# A Two-Helix Minibinder on a VRR-NUC Domain Protein

## The surface being covered

The binder covers a patch where a helix, strands and loops of the target meet, mixing greasy and aromatic side chains with many positive charges. The target is a VRR-NUC domain-containing protein from Spirochaetales bacterium, and the binder is a 72-residue minibinder. The effects on binding described here are estimates from modelled structures, and no experiment has tested them.

Target sequence: MEQKQRNLFQSSSNSASSDNPSGFNPMRWDCEKRGCFNIKRRPKIEEFAGCFPGQISFGDVDGIVEINGKGLMLEWKTSNGKLPMGQRIMYERLSKSGLMTIIVIVGNAETMECSEFAFFHLGRFHGFKKGDLSKIKEVIKAWVKKTKPG

Starting binder sequence: MRQFNEEQVLDGRFIYYVYKIVNPDFDEDSPEDLAELYRVLHSFLAGDEEYDDAKEGEYNAEFAALFEKIKN

In silico complex, binder last:
Amino acid sequence: MEQKQRNLFQSSSNSASSDNPSGFNPMRWDCEKRGCFNIKRRPKIEEFAGCFPGQISFGDVDGIVEINGKGLMLEWKTSNGKLPMGQRIMYERLSKSGLMTIIVIVGNAETMECSEFAFFHLGRFHGFKKGDLSKIKEVIKAWVKKTKPG
Amino acid sequence: MRQFNEEQVLDGRFIYYVYKIVNPDFDEDSPEDLAELYRVLHSFLAGDEEYDDAKEGEYNAEFAALFEKIKN
Repeated sequence: MEQKQRNLFQSSSNSASSDNPSGFNPMRWDCEKRGCFNIKRRPKIEEFAGCFPGQISFGDVDGIVEINGKGLMLEWKTSNGKLPMGQRIMYERLSKSGLMTIIVIVGNAETMECSEFAFFHLGRFHGFKKGDLSKIKEVIKAWVKKTKPG
Repeated sequence: MRQFNEEQVLDGRFIYYVYKIVNPDFDEDSPEDLAELYRVLHSFLAGDEEYDDAKEGEYNAEFAALFEKIKN
């Protein structure tokens, strides 16, 4: 009986290679489980919070590129209803001059399945639109074309 | 009548390409579709100006001229 249970553990370990069942994200800065990415090498950016007034502190950026003085910043979300007002105001302000564009993508970062996107450009935000990864790549390519004069 | 510099033309083209991605049924021969596109372009390119319905004809003329530059 006990050997049968051990065999079941070995069988379940084979099936675990295809799933990430816990919502576990080893890339989170606060991940402390075995298998976490670089927890001891990630700088503790919260140490700088006292340098800023009030409750202001460094945030994380999921991605950023620059072409010809123009920036595109990526914000990844797992739910389209979770864009806090403070974050929206920040993106409107950052995009106001046209030098920075922010794309917000709603999807599963493990599978890269995407459902919606939005962008902030010239201080404007027109809400989330339906779009899969392929459509979002088209939006990014359209942004790249904007960065070239003439 | 409002004029657009080169950077605003590039911004308009980007906005239009995203608009077509979001609205794949867009018909450039439909006056209703064009009017909606022009409201979107105004929102991005008119600075802090609120859309004034009384000026719609003026906006349509301005953004039709821009659209001829960006649709190619």

On the target, F117, F119, V139, A142 and W143 supply the greasy ground, while K70, K96, K135, K146 and R124 supply positive charge. The binder's helix 1 lays F14, Y17, V18, I21 and V22 over the greasy part, with E7 and D11 facing lysines. Its helix 2 brings S43 and F44 to the loop around R124 and H126, and D48 in the next loop pairs with K96. Every mutation below is in the binder, and each variant starts from the best design so far.

## The greasy core and its charged edge

What happens with I21L and F44L together? In helix 1, I21 packs on the target's K135, E138 and V139; in helix 2, F44 packs on F119, H121, L122, R124 and H126.

Prediction: predicted affinity is much lower, and the best design so far stays. The model no longer places the binder with confidence, so new contacts cannot be read. Losing the aromatic ring at 44 may contribute, but the pair is not separated.

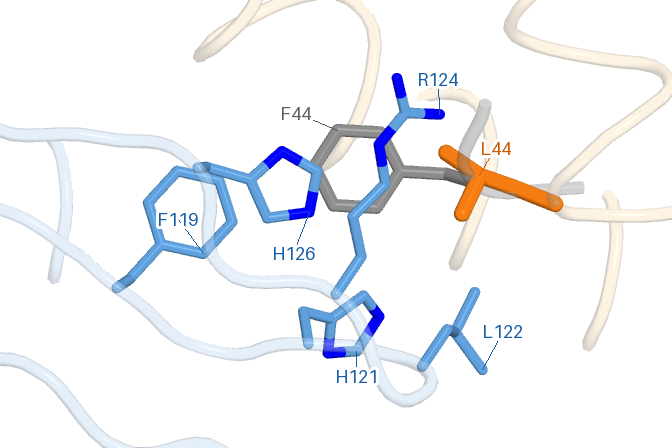
Close-up of F44L, with the old side chain gray, the new one orange and target residues including F119, H121 and R124 blue. Each close-up shows one of several predicted models, with close polar atoms joined by dashes; only those that persist from model to model count as bonds in the text.

Does polarity help helix 1, through L10N and V18Q? L10 lies loosely near the target's K146 and its C-terminal tail; V18 packs on F119.

Prediction: the modelled interface deteriorates, and neither mutation is kept. N10 gains a hydrogen bond to the backbone of K148, and Q18 touches V139 as well as F119. The added contacts don't explain the loss; a polar side chain in greasy surroundings at 18 may be part of it.

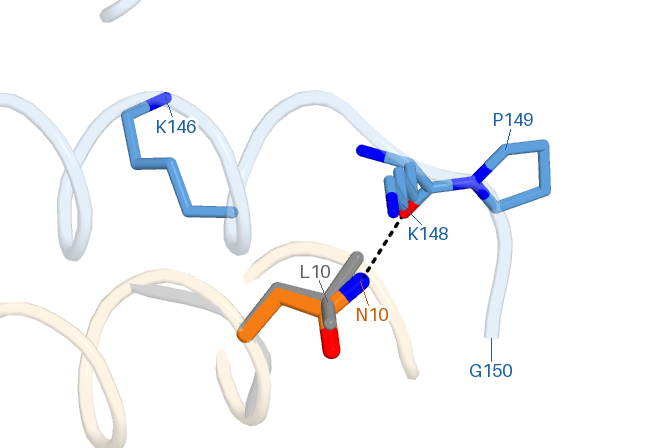
Close-up of L10N beside the target's K146, K148, P149 and G150.

What if four helix 1 positions change at once: E7M, D11G, F14I and I21L? E7 pairs with K70. D11 forms a salt bridge with K146, a hydrogen bond with H121 and packing on L122. F14 sits on F119, H121, A142, W143 and K146.

Prediction: this set is strongly disfavored by the calculation, so the earlier residues remain. No trustworthy placement survives to compare. Removing two negative charges that face lysines is a likely cost, though the four effects are entangled.

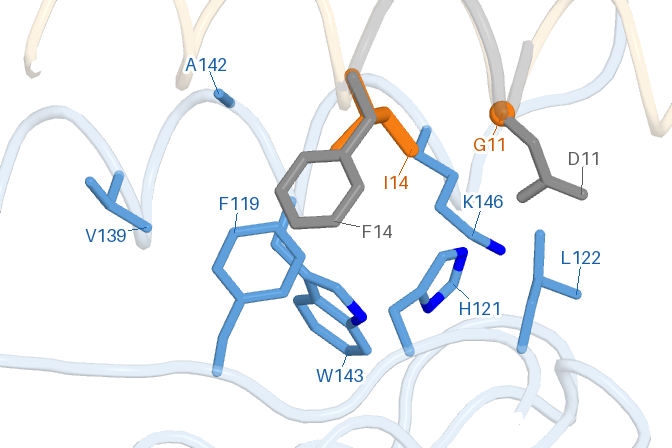
Close-up of F14I and D11G, laid onto the earlier design's pose, near the target's H121, W143 and K146.

Can L10R, D11Q, F14M and F44Y work together? They touch the K146 edge, the W143 pocket and the R124 loop.

Prediction: predicted affinity drops a great deal, and nothing is carried forward. The binder's position again becomes uncertain. Q11 is neutral and cannot keep the salt bridge to the target's K146, which may matter here; the other three mutations cannot be judged alone.

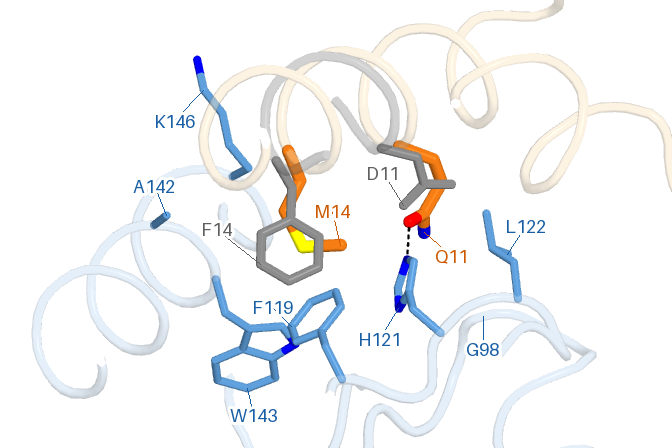
Close-up of F14M and D11Q near the target's H121, L122, W143 and K146.

## Along helix 1

How does the helix tolerate D11H, V18I, I21H and V22Y? V22 packs on the target's F117 and K129, next to I21's site.

Prediction: the modelled interface deteriorates badly, and the best design so far is unchanged. Its pose is too uncertain to yield contacts. H21 is more polar than the isoleucine it replaces among K135, E138 and V139, a plausible but unproven part of the problem.

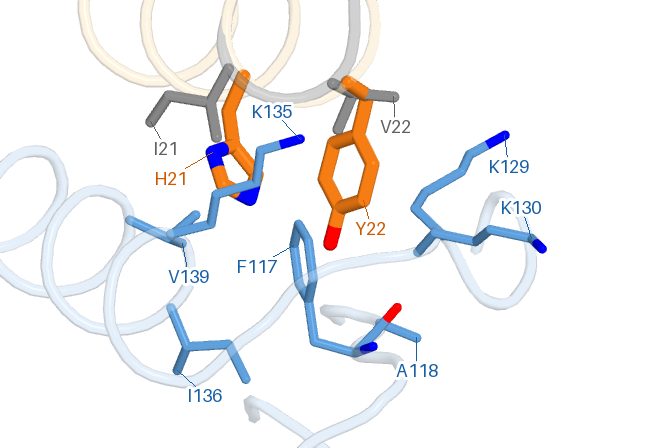
Close-up of V22Y and I21H, laid onto the earlier design's pose, near the target's F117, K129, K135 and V139.

Would F14R with V18L suit the ground around F119 and W143?

Prediction: the calculation disfavors it by a wide margin, and both original residues stay. The model finds no dependable arrangement. Arginine probably brings an unwelcome positive charge close to the target's K146, but V18L changes alongside it.

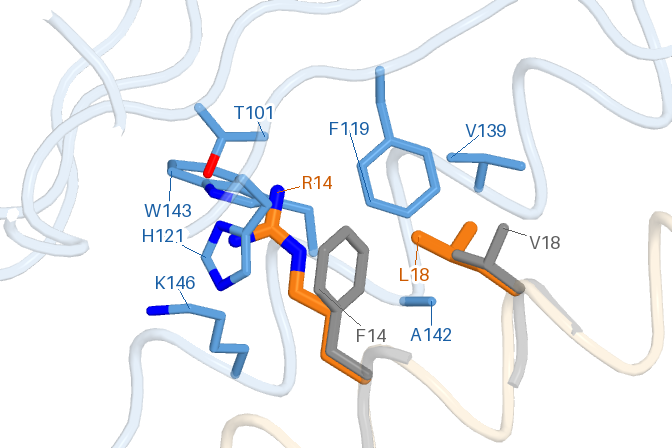
Close-up of F14R and V18L, laid onto the earlier design's pose, near the target's F119, W143 and K146.

What about D11A, I21L, V22A and F44M, mostly exchanges for small or flexible greasy side chains?

Prediction: predicted affinity is far lower, and the set is dropped. Confidence in the docked position is lost. A11 has no charge to offer the target's K146, which probably hurts, but this variant cannot say how much each mutation costs.

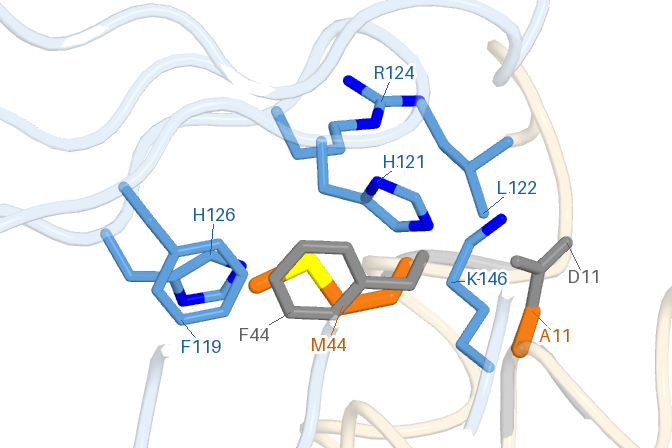
Close-up of F44M and D11A, laid onto the earlier design's pose, near the target's H121, R124, H126 and K146.

## The K146 edge and the R124 loop

Does it pay to swap L10Q and D48L? L10 has only loose contacts, while D48 pairs with the target's K96.

Prediction: the modelled interface gets worse, and both mutations are left out. Q10 keeps a faint contact with K146. L48 only grazes K96 and R124; as leucine has no charge, the lost salt bridge is the likelier cost, though not isolated.

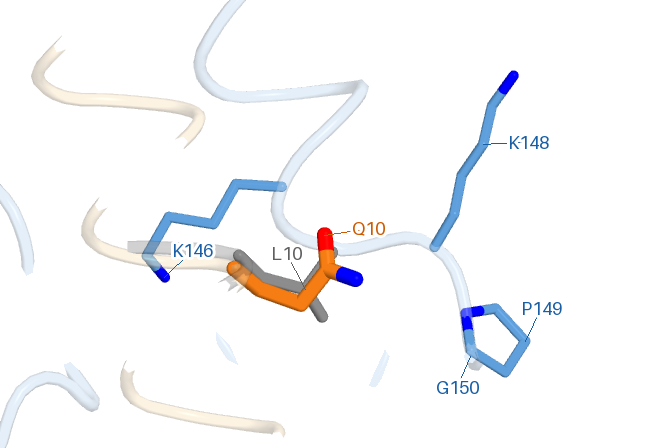
Close-up of L10Q near the target's K146, K148, P149 and G150.

Is a wider ring useful at the edge, with L10V and Y17W? Y17 packs on the target's A142.

Prediction: predicted affinity is about level, so the best design so far stays. V10 packs on K146, and W17 reaches K145 while keeping A142. The extra contacts bring no predicted gain, and they don't show why.

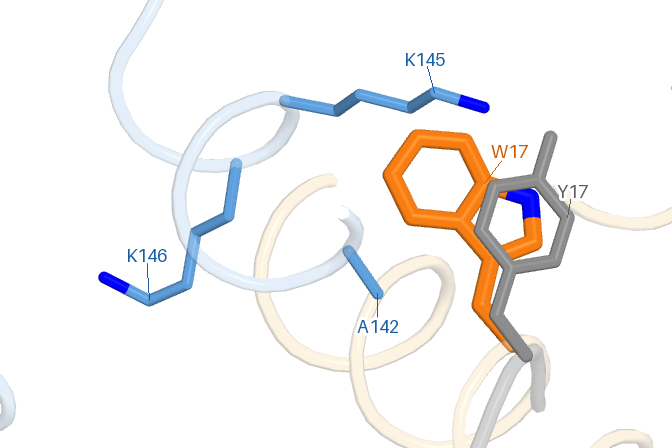
Close-up of Y17W near the target's A142, K145 and K146.

What do L10A and S43D do? S43 has a backbone hydrogen bond to the target's R124 and a hydrogen bond to H126.

Prediction: predicted affinity is higher, and both mutations are carried forward. D43 forms a salt bridge with R124 and keeps the bond to H126, although the backbone bonds to R124 from 43 and G47 disappear. Opposite charge at R124 plausibly helps; A10, which barely meets K146, could also contribute.

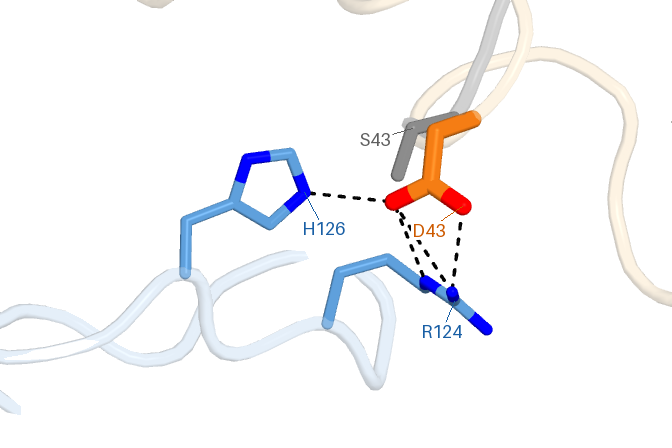
Close-up of S43D near the target's R124 and H126.

Now helix 1 and helix 2 change together: F14L, Y17Q, V22A and F44Y. Can smaller or more polar side chains hold this surface?

Prediction: the calculation favors the set, and all four join the best design so far. L14 keeps every target contact of F14. Q17 retains A142 but loses E138, A22 retains K129 but loses F117, and Y44 loses F119 while holding H121, R124 and H126. Elsewhere, E7 also pairs with K146, A10 packs on K146, and D43 regains its backbone bond to R124. The added pairing of opposite charges may help, but no single mutation earns the credit.

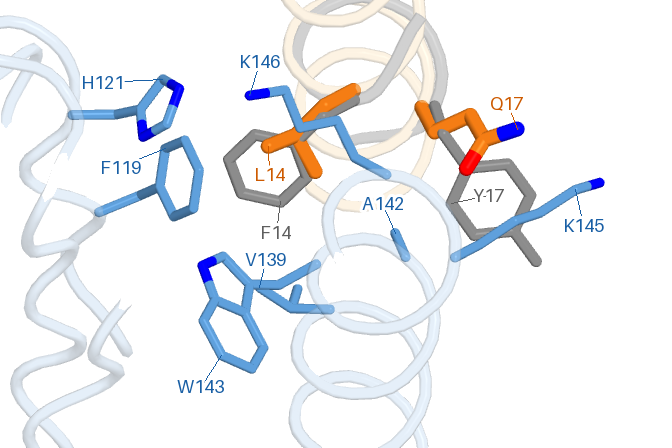
Close-up of F14L and Y17Q near the target's F119, A142, W143 and K146.

## Charges at both ends

Can the shorter, neutral S11 replace aspartate, in D11S with V18L?

Prediction: predicted affinity is much lower, and D11 and V18 stay. The pose becomes unreliable. Serine cannot form D11's salt bridge with the target's K146, a probable cost, with V18L's share unknown.

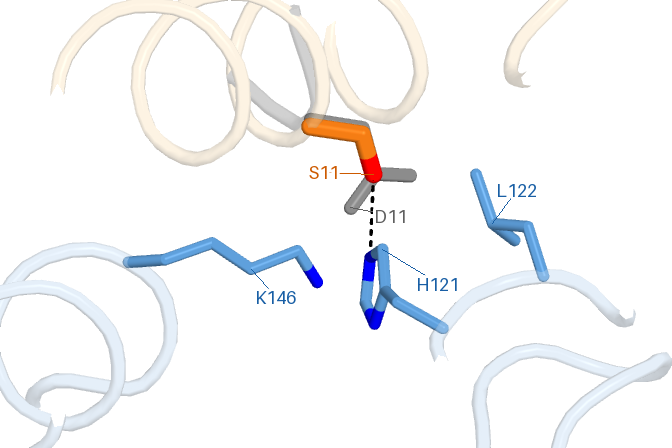
Close-up of D11S near the target's H121, L122 and K146.

What follows from P24D and P31E? P24 is in the loop after helix 1 and P31 is in helix 2; neither has a steady target contact.

Prediction: the modelled interface improves, and both mutations are kept. D24 forms a salt bridge with the target's K135, while E31 still touches nothing steadily. Y44 also gains a hydrogen bond to the backbone of F119. The new charge pair is the most visible reason, but P31E is not ruled out as a contributor.

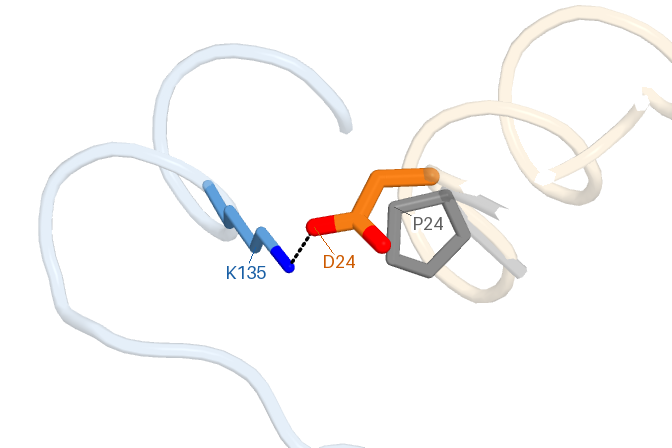
Close-up of P24D near the target's K135.

Is a longer acid as good, in D11E with D43E?

Prediction: the calculation disfavors the pair, so both aspartates remain. E11 keeps the contacts of D11 and also packs on the target's K146. E43, however, loses the salt bridge with R124 and the packing on H126, and E7 loses K70. Same charge, different length: the extra reach seems not to suit position 43.

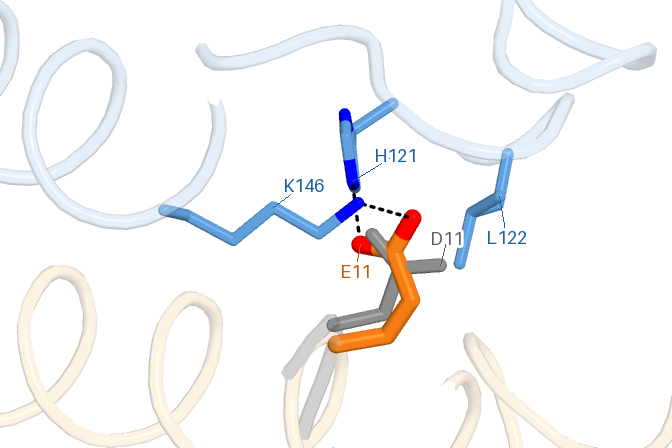
Close-up of D11E near the target's H121, L122 and K146.

Could greasy contact stand in for charge, with V40I and D43M? V40 packs on the target's H126.

Prediction: predicted affinity barely moves, and the best design so far is kept. I40 packs as V40 did. M43 gives up the salt bridge with R124 and the bond to H126 but adds packing on F125, and Y44 gains a hydrogen bond to the backbone of H126. These gains may offset the losses.

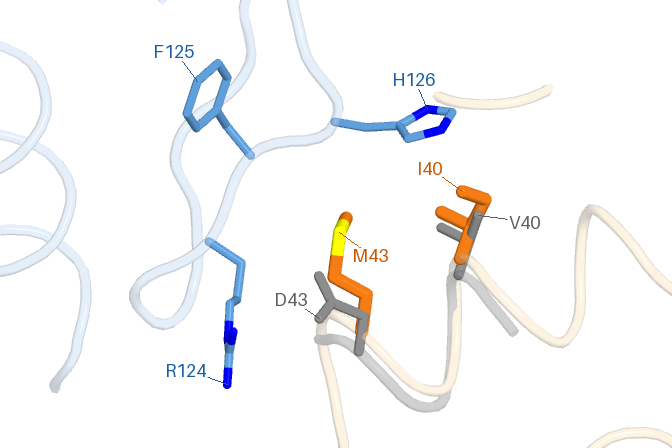
Close-up of D43M and V40I near the target's R124, F125 and H126.

Does more bulk help in L14W, A22V, D24P and Y44F?

Prediction: predicted affinity falls sharply, and none of the four is adopted. W14 adds T101, V139 and a hydrogen bond to V139's backbone; V22 regains F117 and F44 regains F119. Yet the salt bridges from 24 to K135 and from E7 to K146 vanish, as do A10's packing and Y44's hydrogen bond. Lost charge pairs may outweigh the added greasy contact.

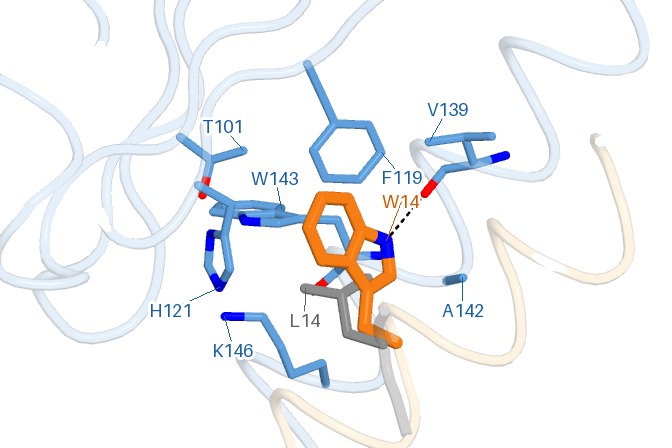
Close-up of L14W near the target's T101, F119, V139 and W143.

## The resulting complex

The best design overall is the one carrying L10A, F14L, Y17Q, V22A, P24D, P31E, S43D and F44Y. Its predicted affinity is far higher than the starting binder's.

Final binder sequence: MRQFNEEQVADGRLIYQVYKIANDDFDEDSEEDLAELYRVLHDYLAGDEEYDDAKEGEYNAEFAALFEKIKN

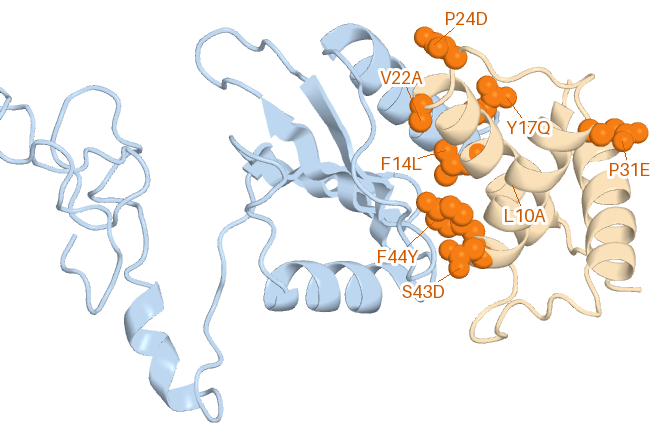
The whole final complex, target pale blue and binder pale orange, with side chains that differ from the start as orange spheres.

## What this target wants from a binder

The predictions favor acids opposite the target's basic residues: E7 at K70 and K146, D11 at K146, D24 at K135, D43 at R124 and D48 at K96. At 11, every replacement tried sits in a disfavored variant, always with companions. At 43, aspartate is favored over glutamate, with methionine about level.

Between these charges, helix 1 needs greasy side chains. L14 holds the ground around F119 and W143, while isoleucine, methionine, arginine and tryptophan there appear only in disfavored sets. V18 and I21 are best left alone on present evidence. A10, Q17 and A22 suggest that the rim does not need bulk. At 44, an aromatic ring looks safer than leucine or methionine; tyrosine appears in both a favored and a disfavored set, so it depends on its partners.

Avoid trading charge pairs for extra greasy contact, adding positive charge near K146, or counting new contacts as proof of gain. Most mutations were tested in groups, so these are leanings, not rules.